# Mutations in a minibinder against a Chlamydiales YbjN domain protein

The target was a YbjN domain-containing protein from Chlamydiales, possibly a single domain of it. Its binding site was largely helical, with a hydrophobic surface bordered by acidic and other polar side chains.

Target sequence: MNFIHLDNDSIFNVLKEQELNPLIEKDSGLVYILIETDDKGTPDTQSPLFFVIRNDNTLLQLISYLPFSLKPHLKEEIARLLHLLNKDLDLPGFGMDEEQGLIFYRSVIPCLESQIAATLLKVYISTIQLVCESFTHAIGLVSSGSLTVQSLQNEKMKHMNDENKSPPLTT

Starting binder sequence: NNLSIYLFWFFFEAYQILLRALLSGNKEDIEEALEEVAERAKEEFDDEEVQEEIERMVSRFLKIYSN

Folding the sequences together gives this model.
């Protein structure tokens, strides 16, 4: 099992070796990659995934910001959506920063002895890519007011009705 | 937006299949899970463009893991 030392150079080099095209954010010095949120690959559909080393090199924070602003009148609706997503995600989760108007997916990994297994890092990167590609569009529709959490919940009943469904009793 | 709602719930099923395979650490299990997601997409959606979009997303997932 290969381990990566928890520092910016080591993380950058592993991401480069994995052909993930790592970048350095000019103002913060943070390492990041661009992940796809749409199969067309336009700039409006890519999200940054930042690799933030914290707590004396013992915490690795992976955080990706979604390309939507949090509208004040939709705060409660979006908060409910993110809660319902996180409830069923095995590696949660989505969050929001109400003060900055941001929506994100964030994971924090404890890195004992200031190192992380390379395979564990791959798991988190792959999972974040999958979750963001899977749910960014729906989050976008709710954040624009084009879709409600109630409509998602109503269709959940229909979609999850794969059990032995009785015929309708209507006339 | 009915398609978007159906895709939303489909992706929860796909997520569970793929994450479980990923945590196994076994490339063959991951490849088998990718095939299962593609098969379920064909069962769930008649639209070939939707099926292809799901397959492209799944392919990007495999590409990240394979590197």

The 67-residue binder met this site through its first and third helices. All structures and outcomes came from computational prediction, and none was checked by experiment. Each mutant was built from and compared with the incumbent, the best design up to that point.

## 1. Binder position 65

With histidine in place of Tyr65, the complex was predicted to be about as stable as before. The tyrosine's backbone had hydrogen-bonded to target Lys122, whereas histidine rested against target Lys122 and Ser126 and hydrogen-bonded to the serine. One polar contact apparently substituted for another, and the starting design remained the incumbent.

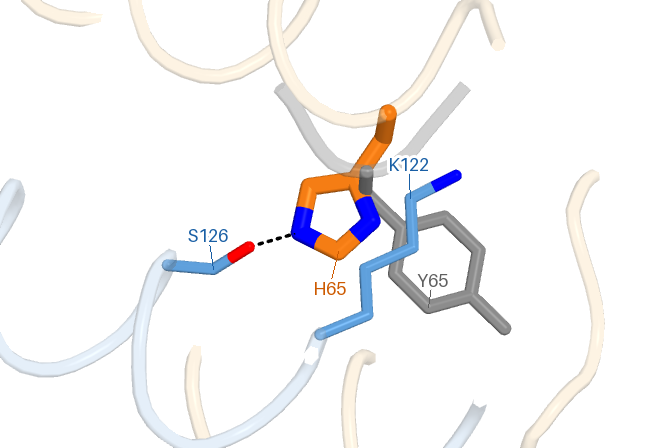
Histidine (orange) in place of Tyr65 (gray), with target Lys122 and Ser126 (blue). These views use one predicted model apiece and draw its polar contacts as dashes; some don't hold up in repeat predictions, and the text doesn't count them.

## 2. Binder positions 12, 13, 57 and 60

This mutant carried histidine in place of Phe12, lysine in place of Glu13, glutamate in place of Met57 and lysine in place of Arg60. Predicted binding was diminished, and the set was discarded. The model could not place the binder reliably, so the new contacts were unknown. Phe12 had lain in a mostly hydrophobic patch, while Met57 and Arg60 had both met target Glu133. Burying a polar ring or bringing two carboxylates together could be costly, but neither effect was isolated.

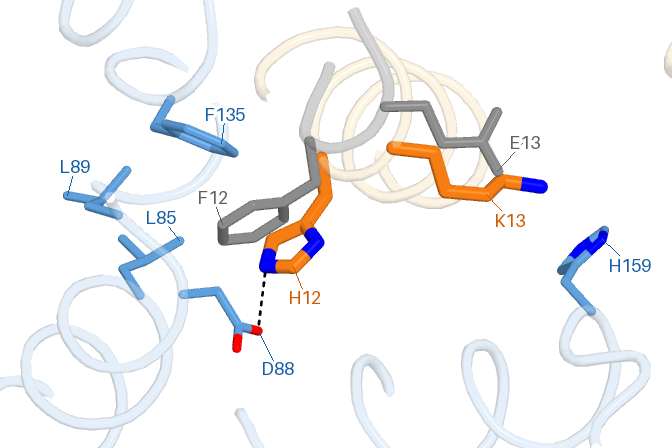
Histidine in place of Phe12 and lysine in place of Glu13, with target Leu85, Asp88, Leu89, Phe135 and His159.

## 3. Binder position 12

Isoleucine in place of Phe12 was predicted to make a far tighter binder, and this mutant became the incumbent. Phenylalanine had contacted target Leu85, Asp88, Leu89 and Phe135, of which isoleucine kept Asp88 and Phe135. Elsewhere, binder Leu23 reached target Val123, and binder Arg60 packed against target Glu133. A smaller side chain that was still hydrophobic may have let the first helix settle better along the site.

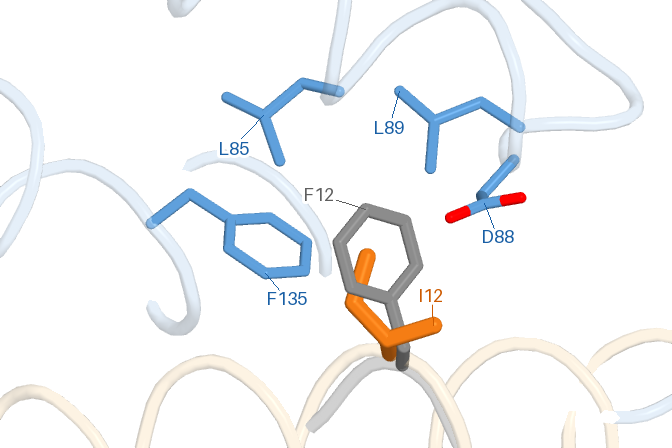
Isoleucine in place of Phe12, with target Leu85, Asp88, Leu89 and Phe135.

## 4. Binder position 67

With arginine in place of Asn67, the modelled grip on the target was essentially no tighter or looser. At the binder's C-terminus, asparagine had touched target Gln18 and hydrogen-bonded to its backbone. Arginine gave up that bond and lay along target Gln18 and Glu19. Approaching an acidic residue brought no clear benefit, and the incumbent stood.

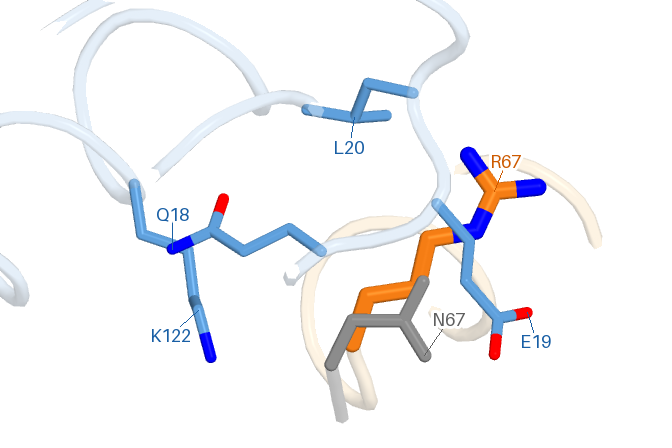
Arginine in place of Asn67, with target Gln18, Glu19, Leu20 and Lys122.

## 5. Binder position 51

Given arginine in place of Gln51, the complex was expected to be about as stable as before. Neither residue at this third-helix position made lasting contact with the target, so the added charge presumably had no partner there. The mutation was not kept.

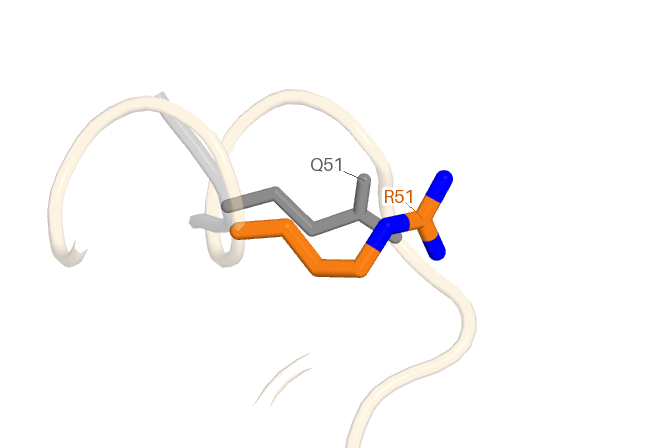
Arginine in place of Gln51, with no target residue near enough to draw.

## 6. Binder positions 20, 38, 57 and 67

Lysine in place of Arg20, valine in place of Ala38, isoleucine in place of Met57 and arginine in place of Asn67 were examined together. Computed binding was enhanced, and all four passed into the new incumbent.

Binder positions 20 and 38 stayed clear of the target. Ile57 kept methionine's contact with target Glu133 but not that with Ser134. Arg67 lay against target Gln18 and Glu19, and the backbone partner for its hydrogen bond was Glu19, where asparagine's had been Gln18. Arginine alone had been neutral, which suggested a role for the other mutations or their combination, though none could be credited individually.

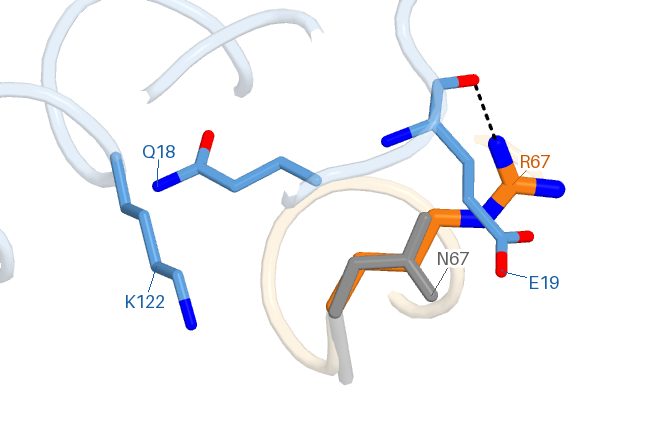
Arginine in place of Asn67, with target Gln18, Glu19 and Lys122.

## 7. Binder position 2

Leucine in place of Asn2 likely left the binder neither tighter nor looser in the model. Asparagine had no persistent partner. Leucine reached target Glu155, but binder Tyr6 lost its contact with that same residue. The exchange seemed to offer nothing overall and was not retained.

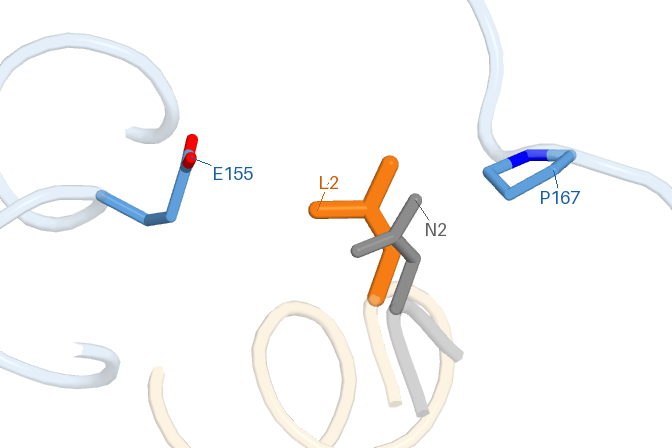
Leucine in place of Asn2, with target Glu155 and Pro167.

## 8. Binder positions 6, 11, 15 and 18

With arginine in place of Tyr6, glutamate in place of Phe11, leucine in place of Tyr15 and tyrosine in place of Leu18, the predicted grip was far looser. The incumbent was unchanged.

Leu15 found hydrophobic neighbours in target Leu130, Val131 and Phe135, but lacked the hydroxyl with which tyrosine had bonded to the backbone of target Asp90 and Leu91. Glu11 put a charge against target Ser134 and Phe135, where an aromatic ring had been. Arg6 only grazed target Glu155, which tyrosine had rested on, and Tyr18 preserved the contact with target Leu130. The lost hydrogen bonds and the charge beside a hydrophobic surface were plausible causes, although they were not tested separately.

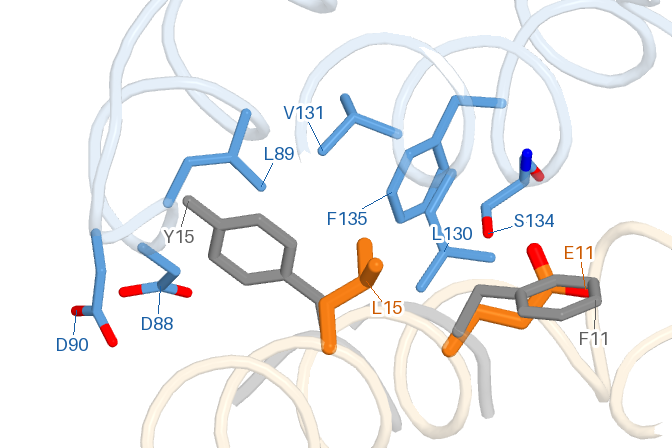
Leucine in place of Tyr15 and glutamate in place of Phe11, with target Leu89, Asp90, Leu130, Val131, Ser134 and Phe135.

## 9. Binder position 27

With glutamate in place of Lys27, the computed stability of the complex was about the same. This second-helix position had no steady partner on the target with either charge, which probably explained the indifference. Lysine was retained.

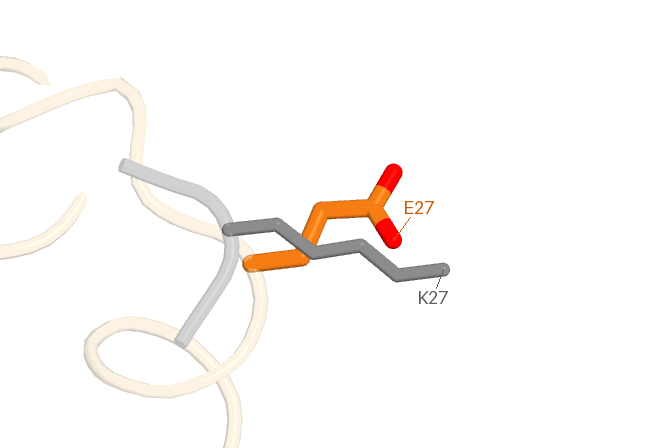
Glutamate in place of Lys27, with no target residue within drawing range.

## 10. Binder positions 11, 53, 56 and 61

This mutant combined isoleucine in place of Phe11, glutamine in place of Glu53, tyrosine in place of Arg56 and glutamate in place of Phe61. Predicted binding was greatly diminished, and the set was dropped.

No dependable binding geometry emerged. In the incumbent, Phe61 had covered target Ser126, Thr127 and Leu130, Phe11 had met target Ser134 and Phe135, and Arg56 had formed a salt bridge with target Asp39. Losing both rings and the charge pair may have outweighed any relief from neutralizing Glu53, which had also sat near target Asp39.

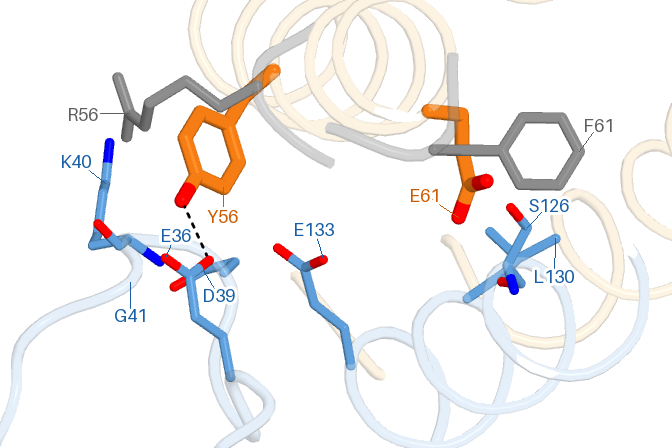
Glutamate in place of Phe61 and tyrosine in place of Arg56, with target Glu36, Asp39, Ser126, Leu130 and Glu133.

## 11. Binder position 67

Methionine in place of Arg67 was predicted to make the binder neither tighter nor looser. It lay along target Gln18 and Glu19 as arginine had. The hydrogen bond to the target Glu19 backbone disappeared, while the residue's own backbone bonded to target Lys122. A positive charge seemed dispensable here, but with nothing gained, arginine stayed.

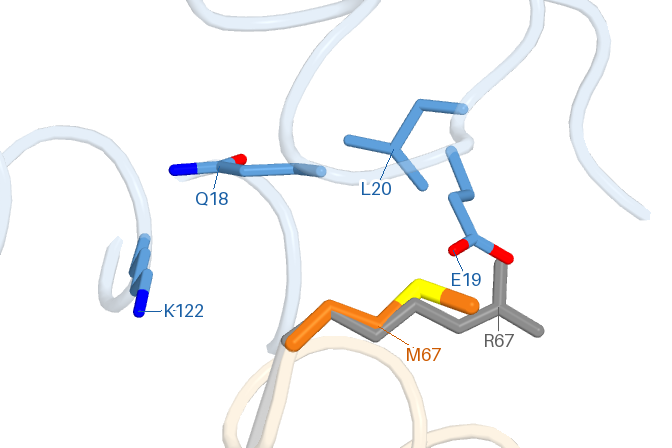
Methionine in place of Arg67, with target Gln18, Glu19, Leu20 and Lys122.

## 12. Binder position 57

With leucine in place of Ile57, the modelled grip was looser, and isoleucine was kept. Contact shifted from target Glu133 to Leu130 and Ser134. The first helix gained contacts with target Ala138 and Leu130, but binder Ile5 lost target Ser151 and Leu152, and binder Trp9 lost target Leu84. Since the two isomers are similarly hydrophobic, the difference probably lay in shape, with leucine altering how the whole binder sat.

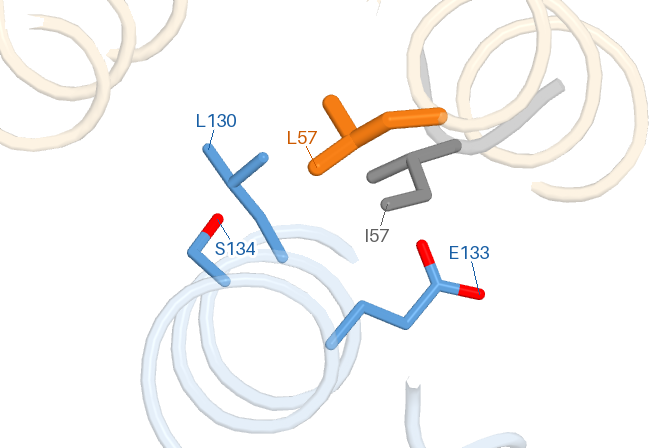
Leucine in place of Ile57, with target Leu130, Glu133 and Ser134.

## 13. Binder position 67

Given tryptophan in place of Arg67, the complex was expected to be roughly as stable as before. The large ring left target Glu19 and spread over target Val14, Gln18, Leu20, Leu121, Lys122 and Ile125. Meanwhile, binder Phe61 lost target Thr127, and binder Ile64 lost target Leu20. These losses may have offset the broader hydrophobic contact, and the mutation was not adopted.

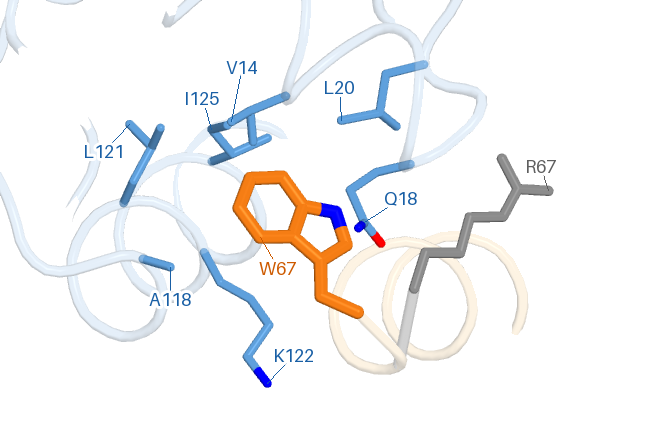
Tryptophan in place of Arg67, with target Val14, Gln18, Leu20, Leu121, Lys122 and Ile125.

## 14. Binder positions 9, 11, 18 and 53

Asparagine in place of Trp9, valine in place of Phe11, valine in place of Leu18 and lysine in place of Glu53 were examined together. Computed binding fell sharply, and the incumbent stood.

The complex was too uncertain for new contacts to be read. Trp9 had packed against target Leu84, Leu152 and Lys156 and hydrogen-bonded to the Leu152 backbone. Shrinking it along with Phe11 and Leu18 removed much of the first helix's hydrophobic bulk. That probably mattered more than any attraction between Lys53 and target Asp39.

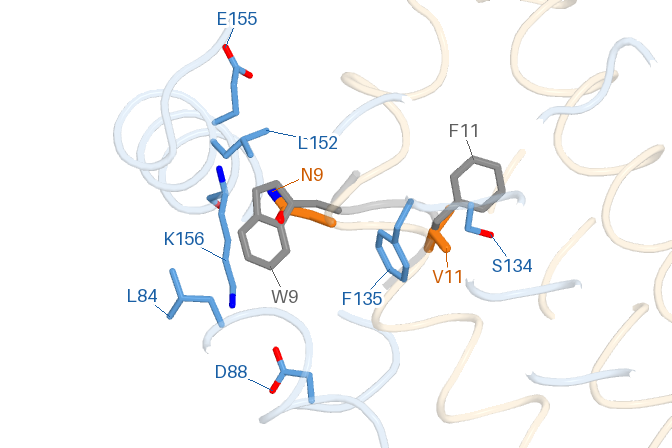
Asparagine in place of Trp9 and valine in place of Phe11, with target Leu84, Ser134, Phe135, Leu152 and Lys156.

## 15. Binder position 22

Alanine in place of Leu22 was predicted to make a tighter binder, and the mutant became the incumbent. Leucine had pressed against target Val123, which alanine hardly reached. Binder Tyr65 now met that valine, binder Tyr15 gained target Leu130, and binder Arg67 formed a salt bridge with target Glu19. Removing bulk may have allowed neighbouring side chains to approach the target more closely.

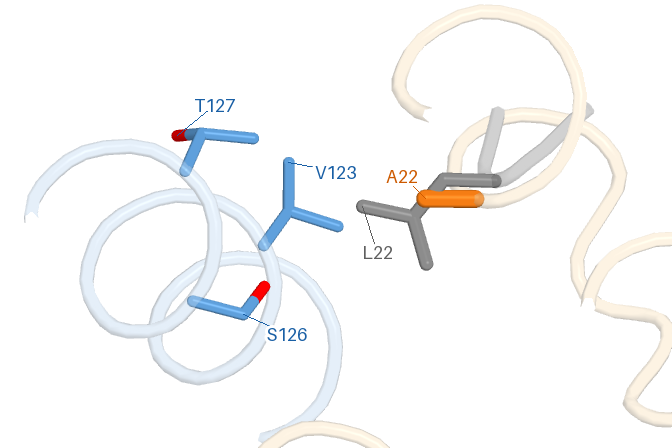
Alanine in place of Leu22, with target Val123, Ser126 and Thr127.

## 16. Binder position 6

With lysine in place of Tyr6, the predicted grip was about as tight as before, and tyrosine was retained. Despite its complementary charge, lysine did not hold tyrosine's contact with target Glu155. The salt bridge from binder Arg67 to target Glu19 also disappeared, suggesting that neither interaction contributed much.

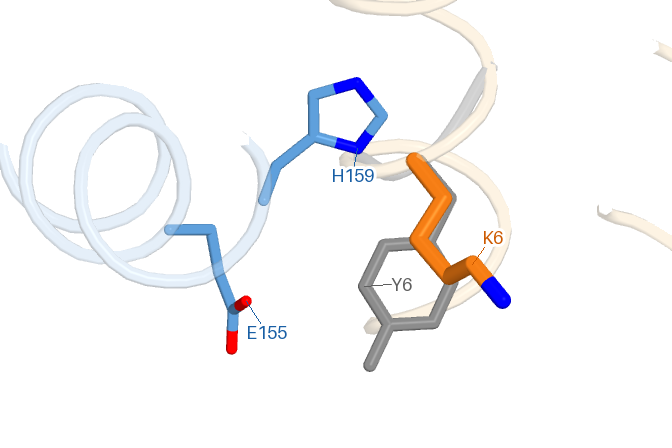
Lysine in place of Tyr6, with target Glu155 and His159.

## 17. Binder position 49

With aspartate in place of Glu49, the modelled complex was about as stable as before. Neither acid engaged the target consistently. Binder Glu53 gained a salt bridge with target Lys40 while binder Arg67 lost its bridge with target Glu19, apparently an even trade. The mutation was not carried forward.

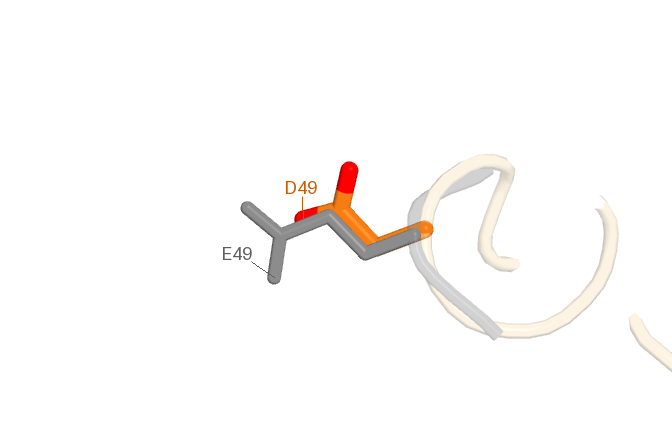
Aspartate in place of Glu49, with no target residue close enough to show.

## The final design and what the target favored

The best design was mutant 15, which carried Ile12, Lys20, Ala22, Val38, Ile57 and Arg67. It was predicted to bind far better than the starting design, with a confidently modelled interface.

Final binder sequence: NNLSIYLFWFFIEAYQILLKAALSGNKEDIEEALEEVVERAKEEFDDEEVQEEIERIVSRFLKIYSR

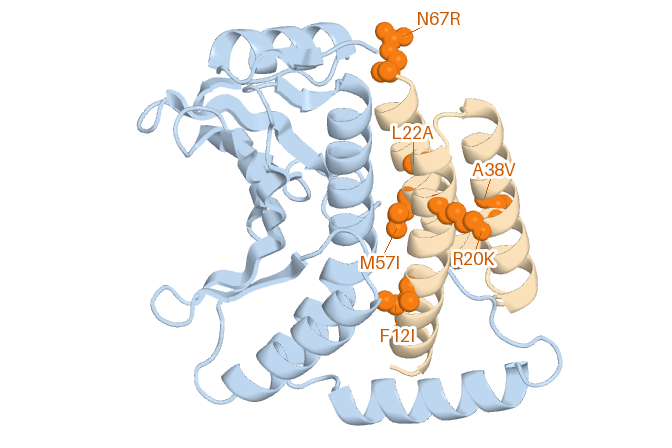
The final complex, with the target in pale blue, the binder in pale orange and the side chains that differ from the start as orange spheres.

The predictions favored a hydrophobic face on the binder's first helix. Trp9 lay against target Leu84 and Leu152, Phe11 against target Phe135, and Tyr15 combined packing with hydrogen bonds to the backbone of target Asp90 and Leu91. On the third helix, Phe61 covered target Leu130, while Arg56 and Arg60 paired with target Asp39 and Glu133. Every mutant that replaced any of these was predicted to bind worse, though always with other mutations present. Binder Ile5, Phe8 and Ile64 added hydrophobic packing but were never varied.

Single mutations gave the clearest guidance. The predictions preferred isoleucine to phenylalanine at binder position 12, alanine to leucine at 22, and isoleucine to leucine at 57. Positions 2, 6, 27, 49, 51, 65 and 67 tolerated the substitutions tried singly. Overall, the models favored keeping the central aromatic residues and the arginines facing target acids, while avoiding excess bulk at positions 12 and 22 and new charges on the hydrophobic face.